Antibody design against ribosomal protein L17

The target was 50S ribosomal protein L17 from Alphaproteobacteria, possibly just one domain of it.

Target sequence: MKHGLKQRKLNRTSSHRLALLKNLSISLIKHETITTTTEKAKELRPFIEKLVTKAKSDNLSNRKYILSKLFNNKEACQKLFF

Starting antibody Fv, numbered sequentially along each chain: VH: QVQLVQSGAEVKKPGSSVKVSCKASGGSVSNSIISWVRQAPGQGLEWMGWIFPSFDDINYAQKFQGRVIITADESSNTAYMELNSLKSEDTAVYYCAKTDRITLSIRGKLTPERMDIWGQGTMVTVSS VL: DIVLTQTPLSLPVSLGDQASISCRSSQSLLDDYGDTYLHWYLQKPGQSPKLLIYKVSNRASGVPDRFSGSGSGTDFTLKISRVEAEDLGVYFCSQSVDGSTYTFGAGTKLELK

The two are predicted to dock like this:
């Protein structure tokens, strides 16, 4: 495991940080790319990779998981499966 | 506020190696993309490669593949470029440059877009 | 590799002139997602390059509005509406379209007549 691969939990407003990641993910799904800071990309990539992996199997459980991670954004969820 | 300070000029013989350092202040080498670009006297700019230490991601220009080694050391906040088997045509100013903005694709590809901050350059002279 | 061809290689000017520098790419610099990865750098004598314009037409922080970039596909132009002494130096175009190969044009030297 490489040093610095896991971000420290500074500024413990976890709901604010999670909201940022969800909004960035929705934008990335909608536009298929996003330009951001290297710090935000470090958090965003593993978050989005989990969603993409779930989307490889289209079933109710995976749709519910993805919706819950994306503020129930149905458009973004639907686009991720295609 | 971010500055890149490079090691001093070097004079080398053909066949030897050089290792140029690039120390960051006001930012983190580990959380940045550091590119290396060289410029032969009176010539243009030539990209050599980049490193993104946080992702263990390294990309070398094909021309330098096998001769260049780009590394980073988090504890000293320093990136390095080592060029082996030096020839007279390797005489150049070597620059490091930092990218603050990156494009991430839905497929996980990272693309550094532009080089925002440049070091002062390191002259490497290879003479017999 | 993507080849960038700059013209002219030398551009003598008087202060106050309008200047125009061309960069032509051997391949389109438009990525699969609609962005065009053409950038401009200025290297003043004895200095490191500095970012001037990114993604065709966006000025970097602190770059005066007398600098403008335009173009699409394979043909790009950097314009300076009124050349000042601080603008003298070598201008390079650069591409980063796929992130795995970066190339630079040969440079255009903006110099006094």
């Amino acid at each position: 495991m490489k040093h610095g691969l896991k971000q420290r939990k500074l500024n413990r407003t976890s709901s604010h940080r999670l909201a940022l990641l969800k909004n960035l993910s929705i934008s990335l799904i909608k536009h298929e790319t996003i330009t951001t800071t290297t710090e935000k990309a470090k958090e965003l990539r593993p978050f989005i990779e989990k969603l993409v992996t779930k989307a490889k199997s289209d079933n109710l459980s995976n749709r519910k998981y993805i919706l819950s991670k994306l503020f129930n954004n149905k458009e973004a969820c639907q686009k991720l499966f295609f | 506020q971010v500055q890149l300070v490079q090691s001093g000029a070097e004079v080398k013989k053909p066949g030897s190696s050089v290792k140029v350092s690039c120390k960051a202040s006001g930012g983190s080498v580990s959380n940045s993309i550091i590119s290396w670009v060289r410029q032969a006297p009176g010539q243009g700019l030539e990209w050599m490669g980049w490193i993104f230490p946080s992702f263990d991601d390294i990309n070398y220009a094909q021309k330098f593949q096998g001769r260049v080694i780009i590394t980073a050391d988090e504890s000293s906040n320093t990136a390095y470029m080592e060029l082996n088997s030096l020839k007279s045509e390797d005489t150049a100013v070597y620059y490091c440059a930092k990218t603050d903005r990156i494009t991430l694709s839905i497929r996980g590809k990272l693309t550094p877009e532009r080089m925002d901050i440049w070091g002062q350059g390191t002259m490497v002279t290879v003479s017999s | 590799d993507i080849v960038l061809t700059q013209t002219p290689l030398s551009l003598p000017v008087s202060l106050g002139d309008q200047a125009s520098i061309s960069c032509r790419s051997s391949q389109s610099l438009l990525d699969d997602y609609g962005d065009t990865y053409l950038h401009w750098y200025l290297q003043k004598p004895g200095q490191s390059p500095k970012l001037l314009i990114y993604k065709v037409s966006n000025r970097a922080s602190g770059v005066p509005d007398r600098f403008s970039g335009s173009g699409s596909g394979t043909d790009f132009t950097l314009k300076i509406s009124r050349v000042e002494a601080e603008d003298l130096g070598v201008y390079f175009c650069s591409q980063s379209v796929d992130g795995s190969t970066y190339t630079f044009g040969a440079g255009t030297k903006l110099e006094l007549k």

Every structure and outcome here came from computer prediction, and none was measured in an experiment.

1. Heavy-chain L104I left predicted binding essentially unchanged. In the starting design, which served as the first template, this CDR-H3 leucine rested against target L28, L44 and R45, while its backbone hydrogen-bonded to the backbone of target I34. Isoleucine, equally nonpolar but branched closer to the main chain, kept the hydrogen bond and lost the side-chain packing. The contacts do not explain why that loss cost so little. The template kept its leucine.

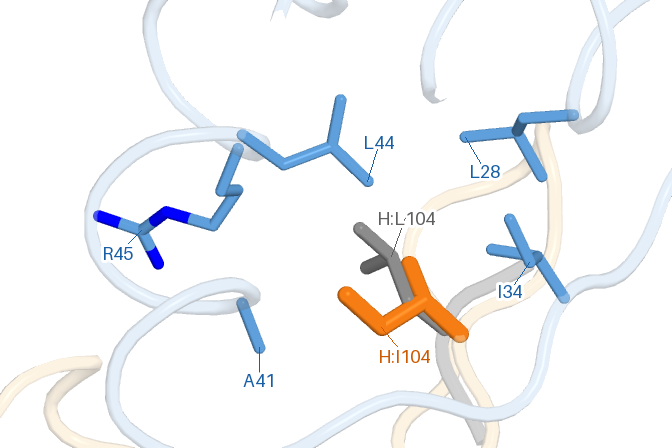
Heavy-chain L104I near target L28, I34, L44 and R45, with the old side chain in gray, the new one in orange and target residues in blue. Here and below, any dashes link polar atoms that lie close in one sampled model; the text goes by what most predictions agree on, which may be fewer bonds.

2. Heavy-chain R101L+L104S was strongly disfavored by the calculation. In CDR-H3, R101 had hydrogen-bonded to the backbone of target T35 and lain against T35 and T36. The candidate could not be placed reliably on the target, so there were no new contacts to compare. Leucine has no side-chain hydrogen-bond donor, and serine is small and polar for the nonpolar patch that L104 covered. Either swap could have been responsible, and neither was kept.

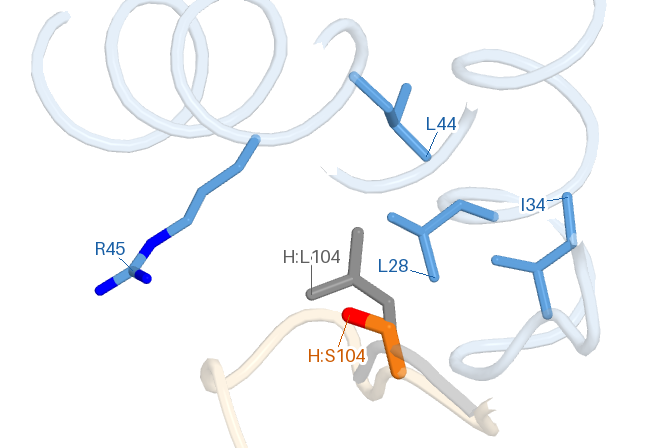
Heavy-chain L104S with target L28, I34, L44 and R45.

3. Heavy-chain G108I ranked far worse than the template. This CDR-H3 glycine had made a hydrogen bond to target R45 through its backbone, and with isoleucine the predicted arrangement of the complex became uncertain. Glycine takes up little room and allows backbone angles that are difficult for other residues, so a bulky, branched replacement may have crowded the site or bent the loop. The glycine stayed.

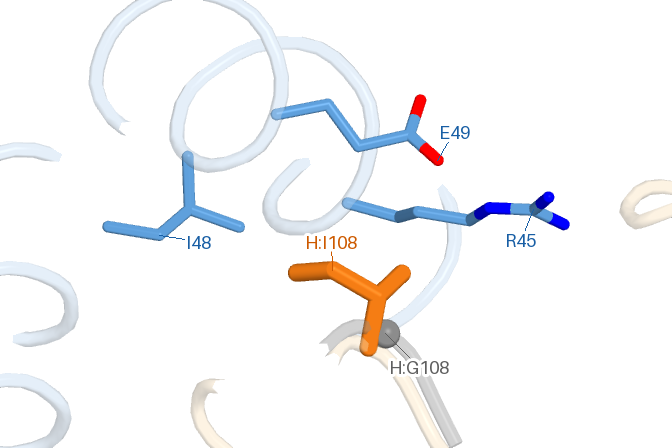
Heavy-chain G108I beside target R45, I48 and E49.

4. Heavy-chain L104R was predicted to destabilize the complex severely. The leucine's contacts with target L28, L44 and R45 gave way to a model too uncertain to read. Arginine would bring a positive charge to a spot lined by leucines and another arginine, a plausible reason why it fared so much worse than the nonpolar isoleucine. It was discarded.

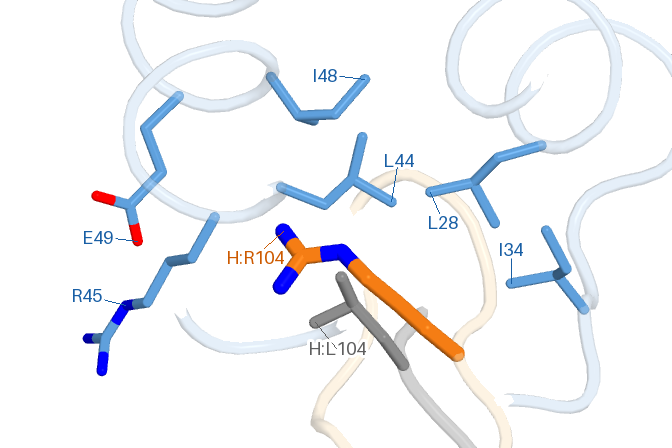
Heavy-chain L104R among target L28, I34, L44, R45, I48 and E49.

5. With heavy-chain D56E, the ranking was about the same. The CDR-H2 aspartate had only grazed target K2, and the longer glutamate found no consistent partner. Keeping the same charge at a position so loosely involved probably changed little that mattered, and the swap was not adopted.

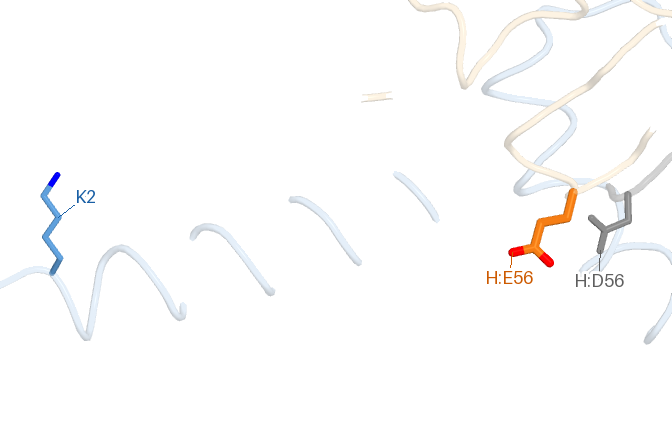
Heavy-chain D56E and target K2.

6. Heavy-chain R101D+S105L was predicted to bind much more weakly. The first swap reversed the charge of the residue lying along target T35 and T36. The second put a larger, nonpolar side chain on a CDR-H3 position that had only brushed target L28, E32 and T33. No dependable binding geometry emerged, and this candidate alone could not show how the damage was divided. The template was left as it was.

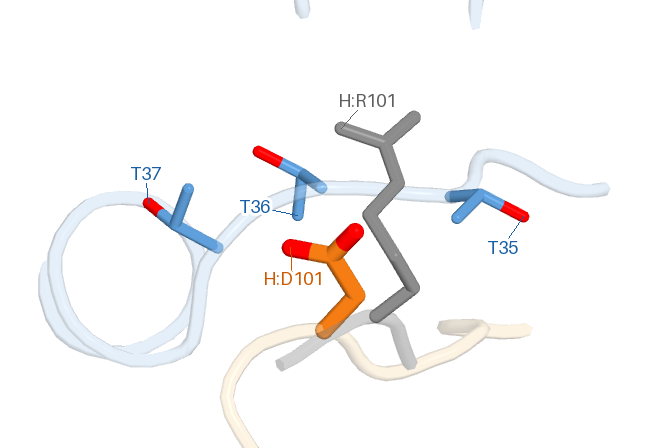
Heavy-chain R101D alongside target T35, T36 and T37.

7. Predicted binding was reduced by heavy-chain I106R. This CDR-H3 isoleucine had nestled among target L28, I29, E32, I48 and V52, with a backbone-to-backbone hydrogen bond to E32. Arginine kept that bond and the packing with L28 and E32, and added a salt bridge to E32 and a hydrogen bond to the backbone of target K79. Elsewhere, heavy-chain F55 picked up target P46. But I29, I48 and V52 were no longer engaged, and the new polar contacts apparently did not pay for that lost hydrophobic packing. Isoleucine was retained.

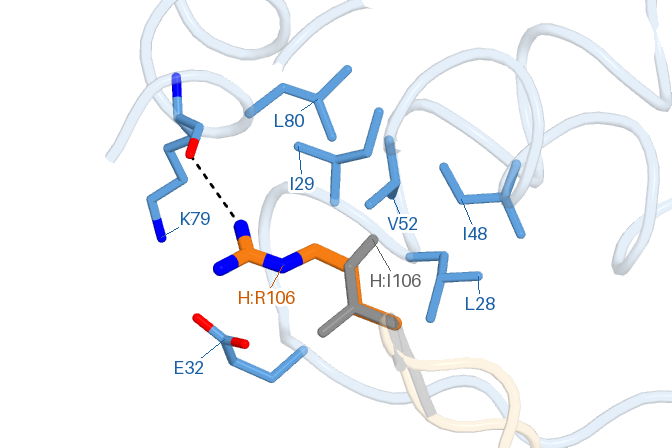
Heavy-chain I106R with target L28, I29, E32, I48, V52 and K79.

8. Heavy-chain F55D was favored by the calculation. The CDR-H2 phenylalanine had lain across target A41, K42 and R45, whereas the aspartate made only glancing contact with K42. The surroundings of that lysine shifted: heavy-chain F52 now leaned against it and heavy-chain S54 hydrogen-bonded to it, while heavy-chain N31 lost its hydrogen bond there. A negative charge may suit the neighborhood of K42 and R45 better than an aromatic ring does, although this model showed no salt bridge from D55. The candidate became the template.

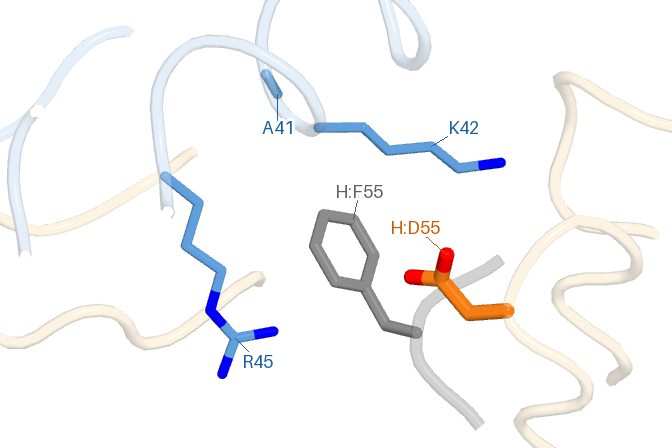
Heavy-chain F55D facing target A41, K42 and R45.

9. Heavy-chain G108R ranked far below the new template. Where the glycine backbone had bonded to target R45, the arginine version gave no trustworthy placement. Repulsion from R45 could have contributed, but uncharged isoleucine had also done badly here, so added bulk or lost backbone freedom was the simpler inference. The swap was dropped.

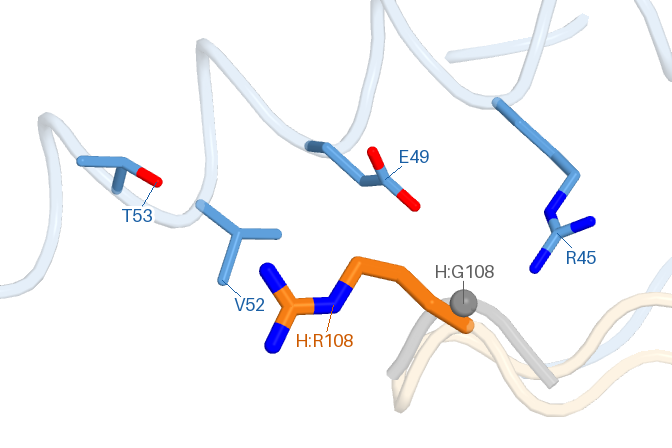
Heavy-chain G108R near target R45, E49, V52 and T53.

10. The calculation heavily disfavored heavy-chain L104K. As with arginine, the prediction did not settle on a clear complex, and the leucine's contacts with target L28, L44 and R45 had no readable replacement. The matching results suggested that this largely nonpolar site tolerates a positive charge poorly. Leucine remained in the template.

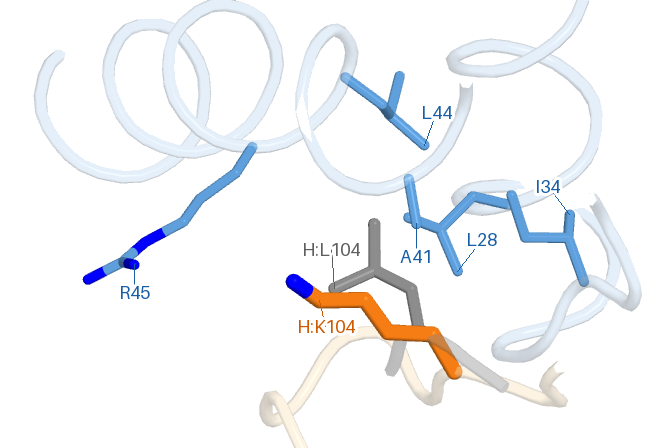
Heavy-chain L104K with target L28, I34, A41, L44 and R45.

11. Heavy-chain L110D was predicted to bind more weakly. The CDR-H3 leucine had rested against target R45, and the aspartate formed a salt bridge with it instead. In the heavy chain, L104 gained contact with target A41 but lost L28, the S105 backbone gained a hydrogen bond to R45, T103 lost its packing with T33, and S54 lost its hydrogen bond to K42. Arginine has a long hydrocarbon stem as well as a charged tip, and covering that stem may have been worth more than pairing with the charge, especially given the changes along the loop. The swap was not kept.

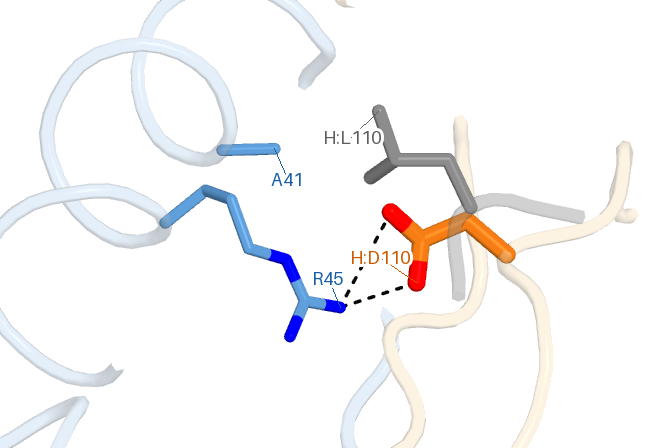
Heavy-chain L110D next to target A41 and R45.

12. Heavy-chain I106K sharply reduced predicted binding. Lysine preserved the backbone hydrogen bond to target E32 and the packing with L28 and E32, and it formed a salt bridge to E32. Like arginine, however, it gave up target I29, I48 and V52. Both swaps traded hydrophobic contact for an ion pair and ranked lower, which pointed to the nonpolar surface as the more valuable partner. The template kept I106.

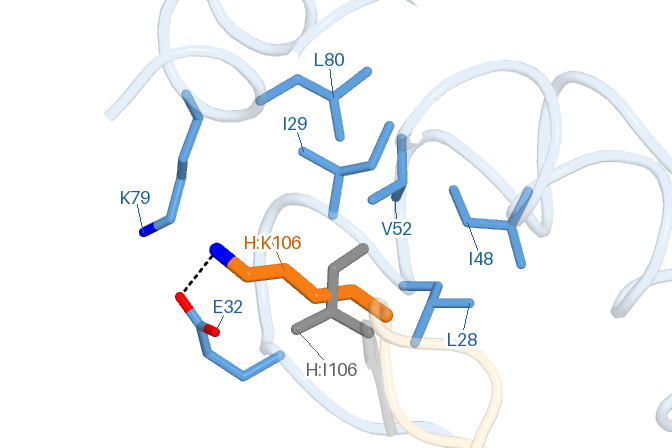
Heavy-chain I106K among target L28, I29, E32, I48 and V52.

13. Heavy-chain G108Q+E113H ranked worse. Glutamine maintained the backbone hydrogen bond to target R45 and added packing against E49, so position 108 could hold a side chain in at least this model. Also in CDR-H3, the hydrogen bond from E113 to target T35 became a simple packing contact with histidine. Elsewhere in the heavy chain, R101 lost its bond to the T35 backbone, I106 lost touch with V52, and N31 replaced S54 as a hydrogen-bond partner of K42. A looser fit along the loop may explain the decline, but it could not be assigned to either swap. Both were set aside.

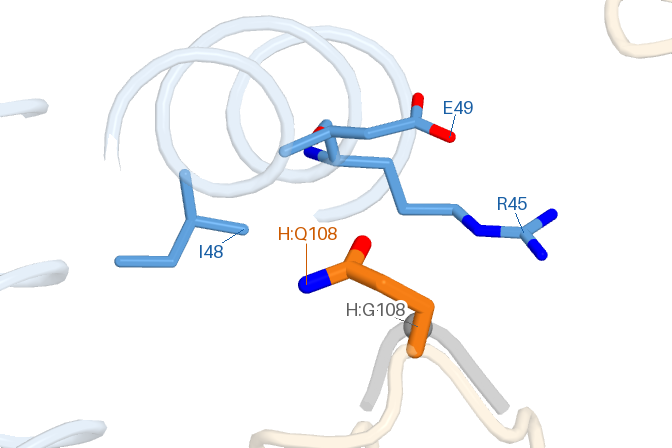
Heavy-chain G108Q with target R45, I48 and E49.

14. Heavy-chain R101N+L104F was predicted to destabilize the complex greatly. The shorter asparagine merely skimmed target T35, T36 and T37, losing the arginine's hydrogen bond to the T35 backbone and its packing with T36. Phenylalanine kept all of the leucine's contacts and reached target I48 as well, while heavy-chain S54 lost its bond to K42. The missing arginine contacts offered one explanation, but an oversized ring at 104 could also have strained the fit. Neither swap went forward.

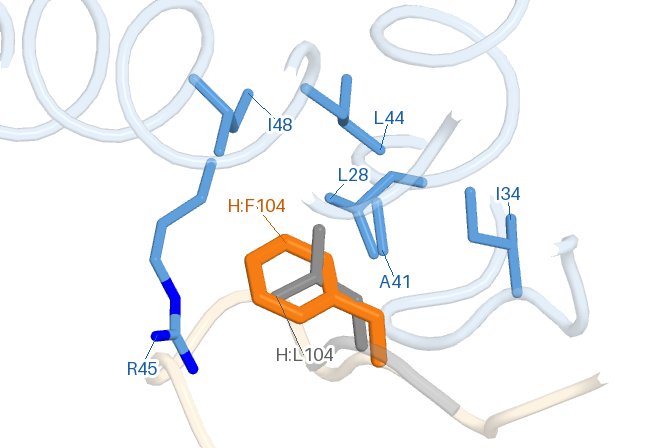
Heavy-chain L104F against target L28, I34, L44, R45 and I48.

15. On its own, heavy-chain S105L ranked far worse. Serine had made only faint contact with target L28, E32 and T33, yet with leucine the antibody could no longer be positioned with confidence. Those faint contacts did not explain so large an effect. Sitting between heavy-chain L104 and I106, the serine may have helped shape the loop or fitted where leucine could not. This swap might also have been enough to account for candidate 6, leaving the effect of R101D unknown. Serine stayed.

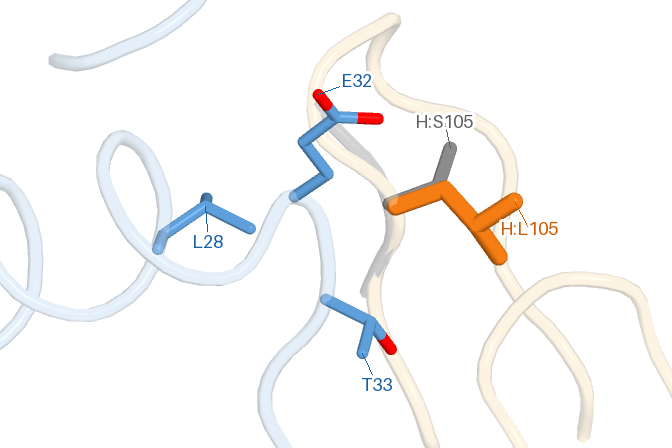
Heavy-chain S105L near target L28, E32 and T33.

16. Light-chain S96N improved predicted binding. Neither serine nor asparagine at this CDR-L3 position made lasting contact with the target. The differences appeared in the heavy chain, where N31 regained its hydrogen bond to target K42 and E113 lost its bond to T35. An indirect effect on how the loops sat together was possible, but the contacts gave no clear reason for the gain. S96N joined heavy-chain F55D in the template.

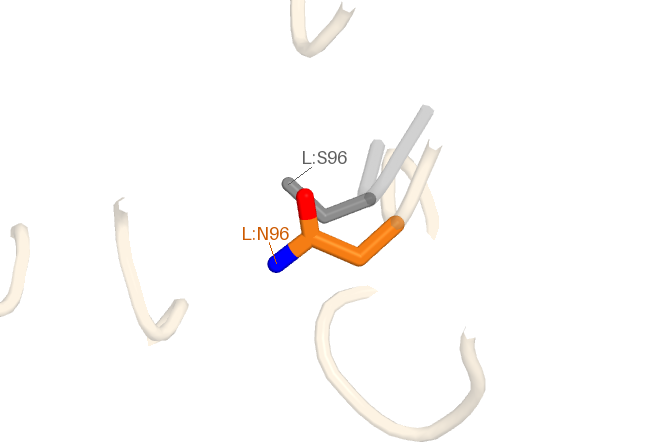
Light-chain S96N, with no target residue close enough to be drawn.

17. Heavy-chain I102V+light-chain D35N was predicted to bind more tightly. In CDR-H3, valine kept the isoleucine's backbone-to-backbone hydrogen bond with target T36 and its packing against T38, using a slightly smaller side chain. In CDR-L1, asparagine lightly brushed target T33, as aspartate had. Removing a negative charge in the vicinity of target E32 might have helped, but the unchanged contacts did not explain the result, and neither swap was tried alone. Both were carried forward.

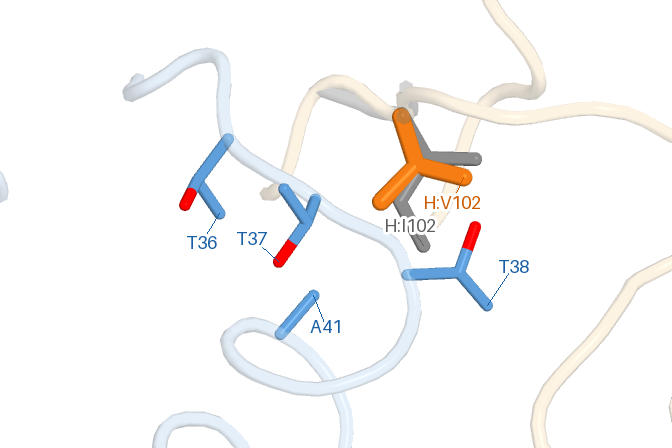
Heavy-chain I102V with target T36, T37, T38 and A41.

Candidate 17 was the best design overall. It carried heavy-chain F55D+I102V and light-chain D35N+S96N, and it ranked far better than the start. Its interface was predicted with confidence, and in this model heavy-chain D55 formed a salt bridge with target R45.

Final sequence: VH: QVQLVQSGAEVKKPGSSVKVSCKASGGSVSNSIISWVRQAPGQGLEWMGWIFPSDDDINYAQKFQGRVIITADESSNTAYMELNSLKSEDTAVYYCAKTDRVTLSIRGKLTPERMDIWGQGTMVTVSS VL: DIVLTQTPLSLPVSLGDQASISCRSSQSLLDDYGNTYLHWYLQKPGQSPKLLIYKVSNRASGVPDRFSGSGSGTDFTLKISRVEAEDLGVYFCSQNVDGSTYTFGAGTKLELK

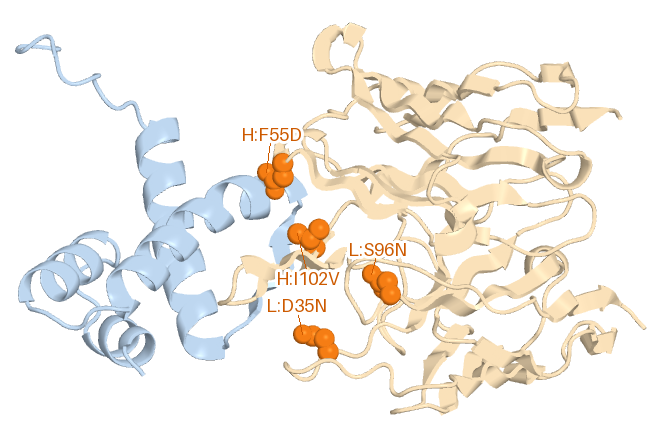
The whole final complex, with the target in pale blue, the antibody in pale orange and the side chains that differ from the start as orange spheres.

For this target, the predictions favored an interface carried mainly by CDR-H3. The backbones of heavy-chain D100, V102, L104 and I106 paired with those of target T38, T36, I34 and E32, much as neighboring strands do. Along that stretch, the preferred heavy-chain side chains were a medium-sized aliphatic one at 104, facing target L28, L44 and R45, and isoleucine at 106, reaching L28, I29, I48 and V52. Valine served at 102 against target T38, and leucine at 110 covered R45. Heavy-chain R101 and T103 supplied hydrogen bonds to target T35. Every candidate that replaced R101 ranked far worse, though each also carried another swap.

Around that core, the calculation preferred aspartate to phenylalanine at heavy-chain 55, near target K42 and R45, with heavy-chain N31, F52 and S54 engaging the stretch from T38 to K42. Light-chain Y33 lay against target E32 and T33. Asparagine was favored at light-chain 96 and, together with heavy-chain I102V, at light-chain 35, for reasons the contacts left open.

The predictions argued against positive charges at heavy-chain 104 and 106, and against bulky replacements for heavy-chain S105 and G108. Above all, they disfavored giving up CDR-H3's hydrophobic packing for a salt bridge: at heavy-chain 106 and 110 the ion pair formed, and the candidate still ranked worse.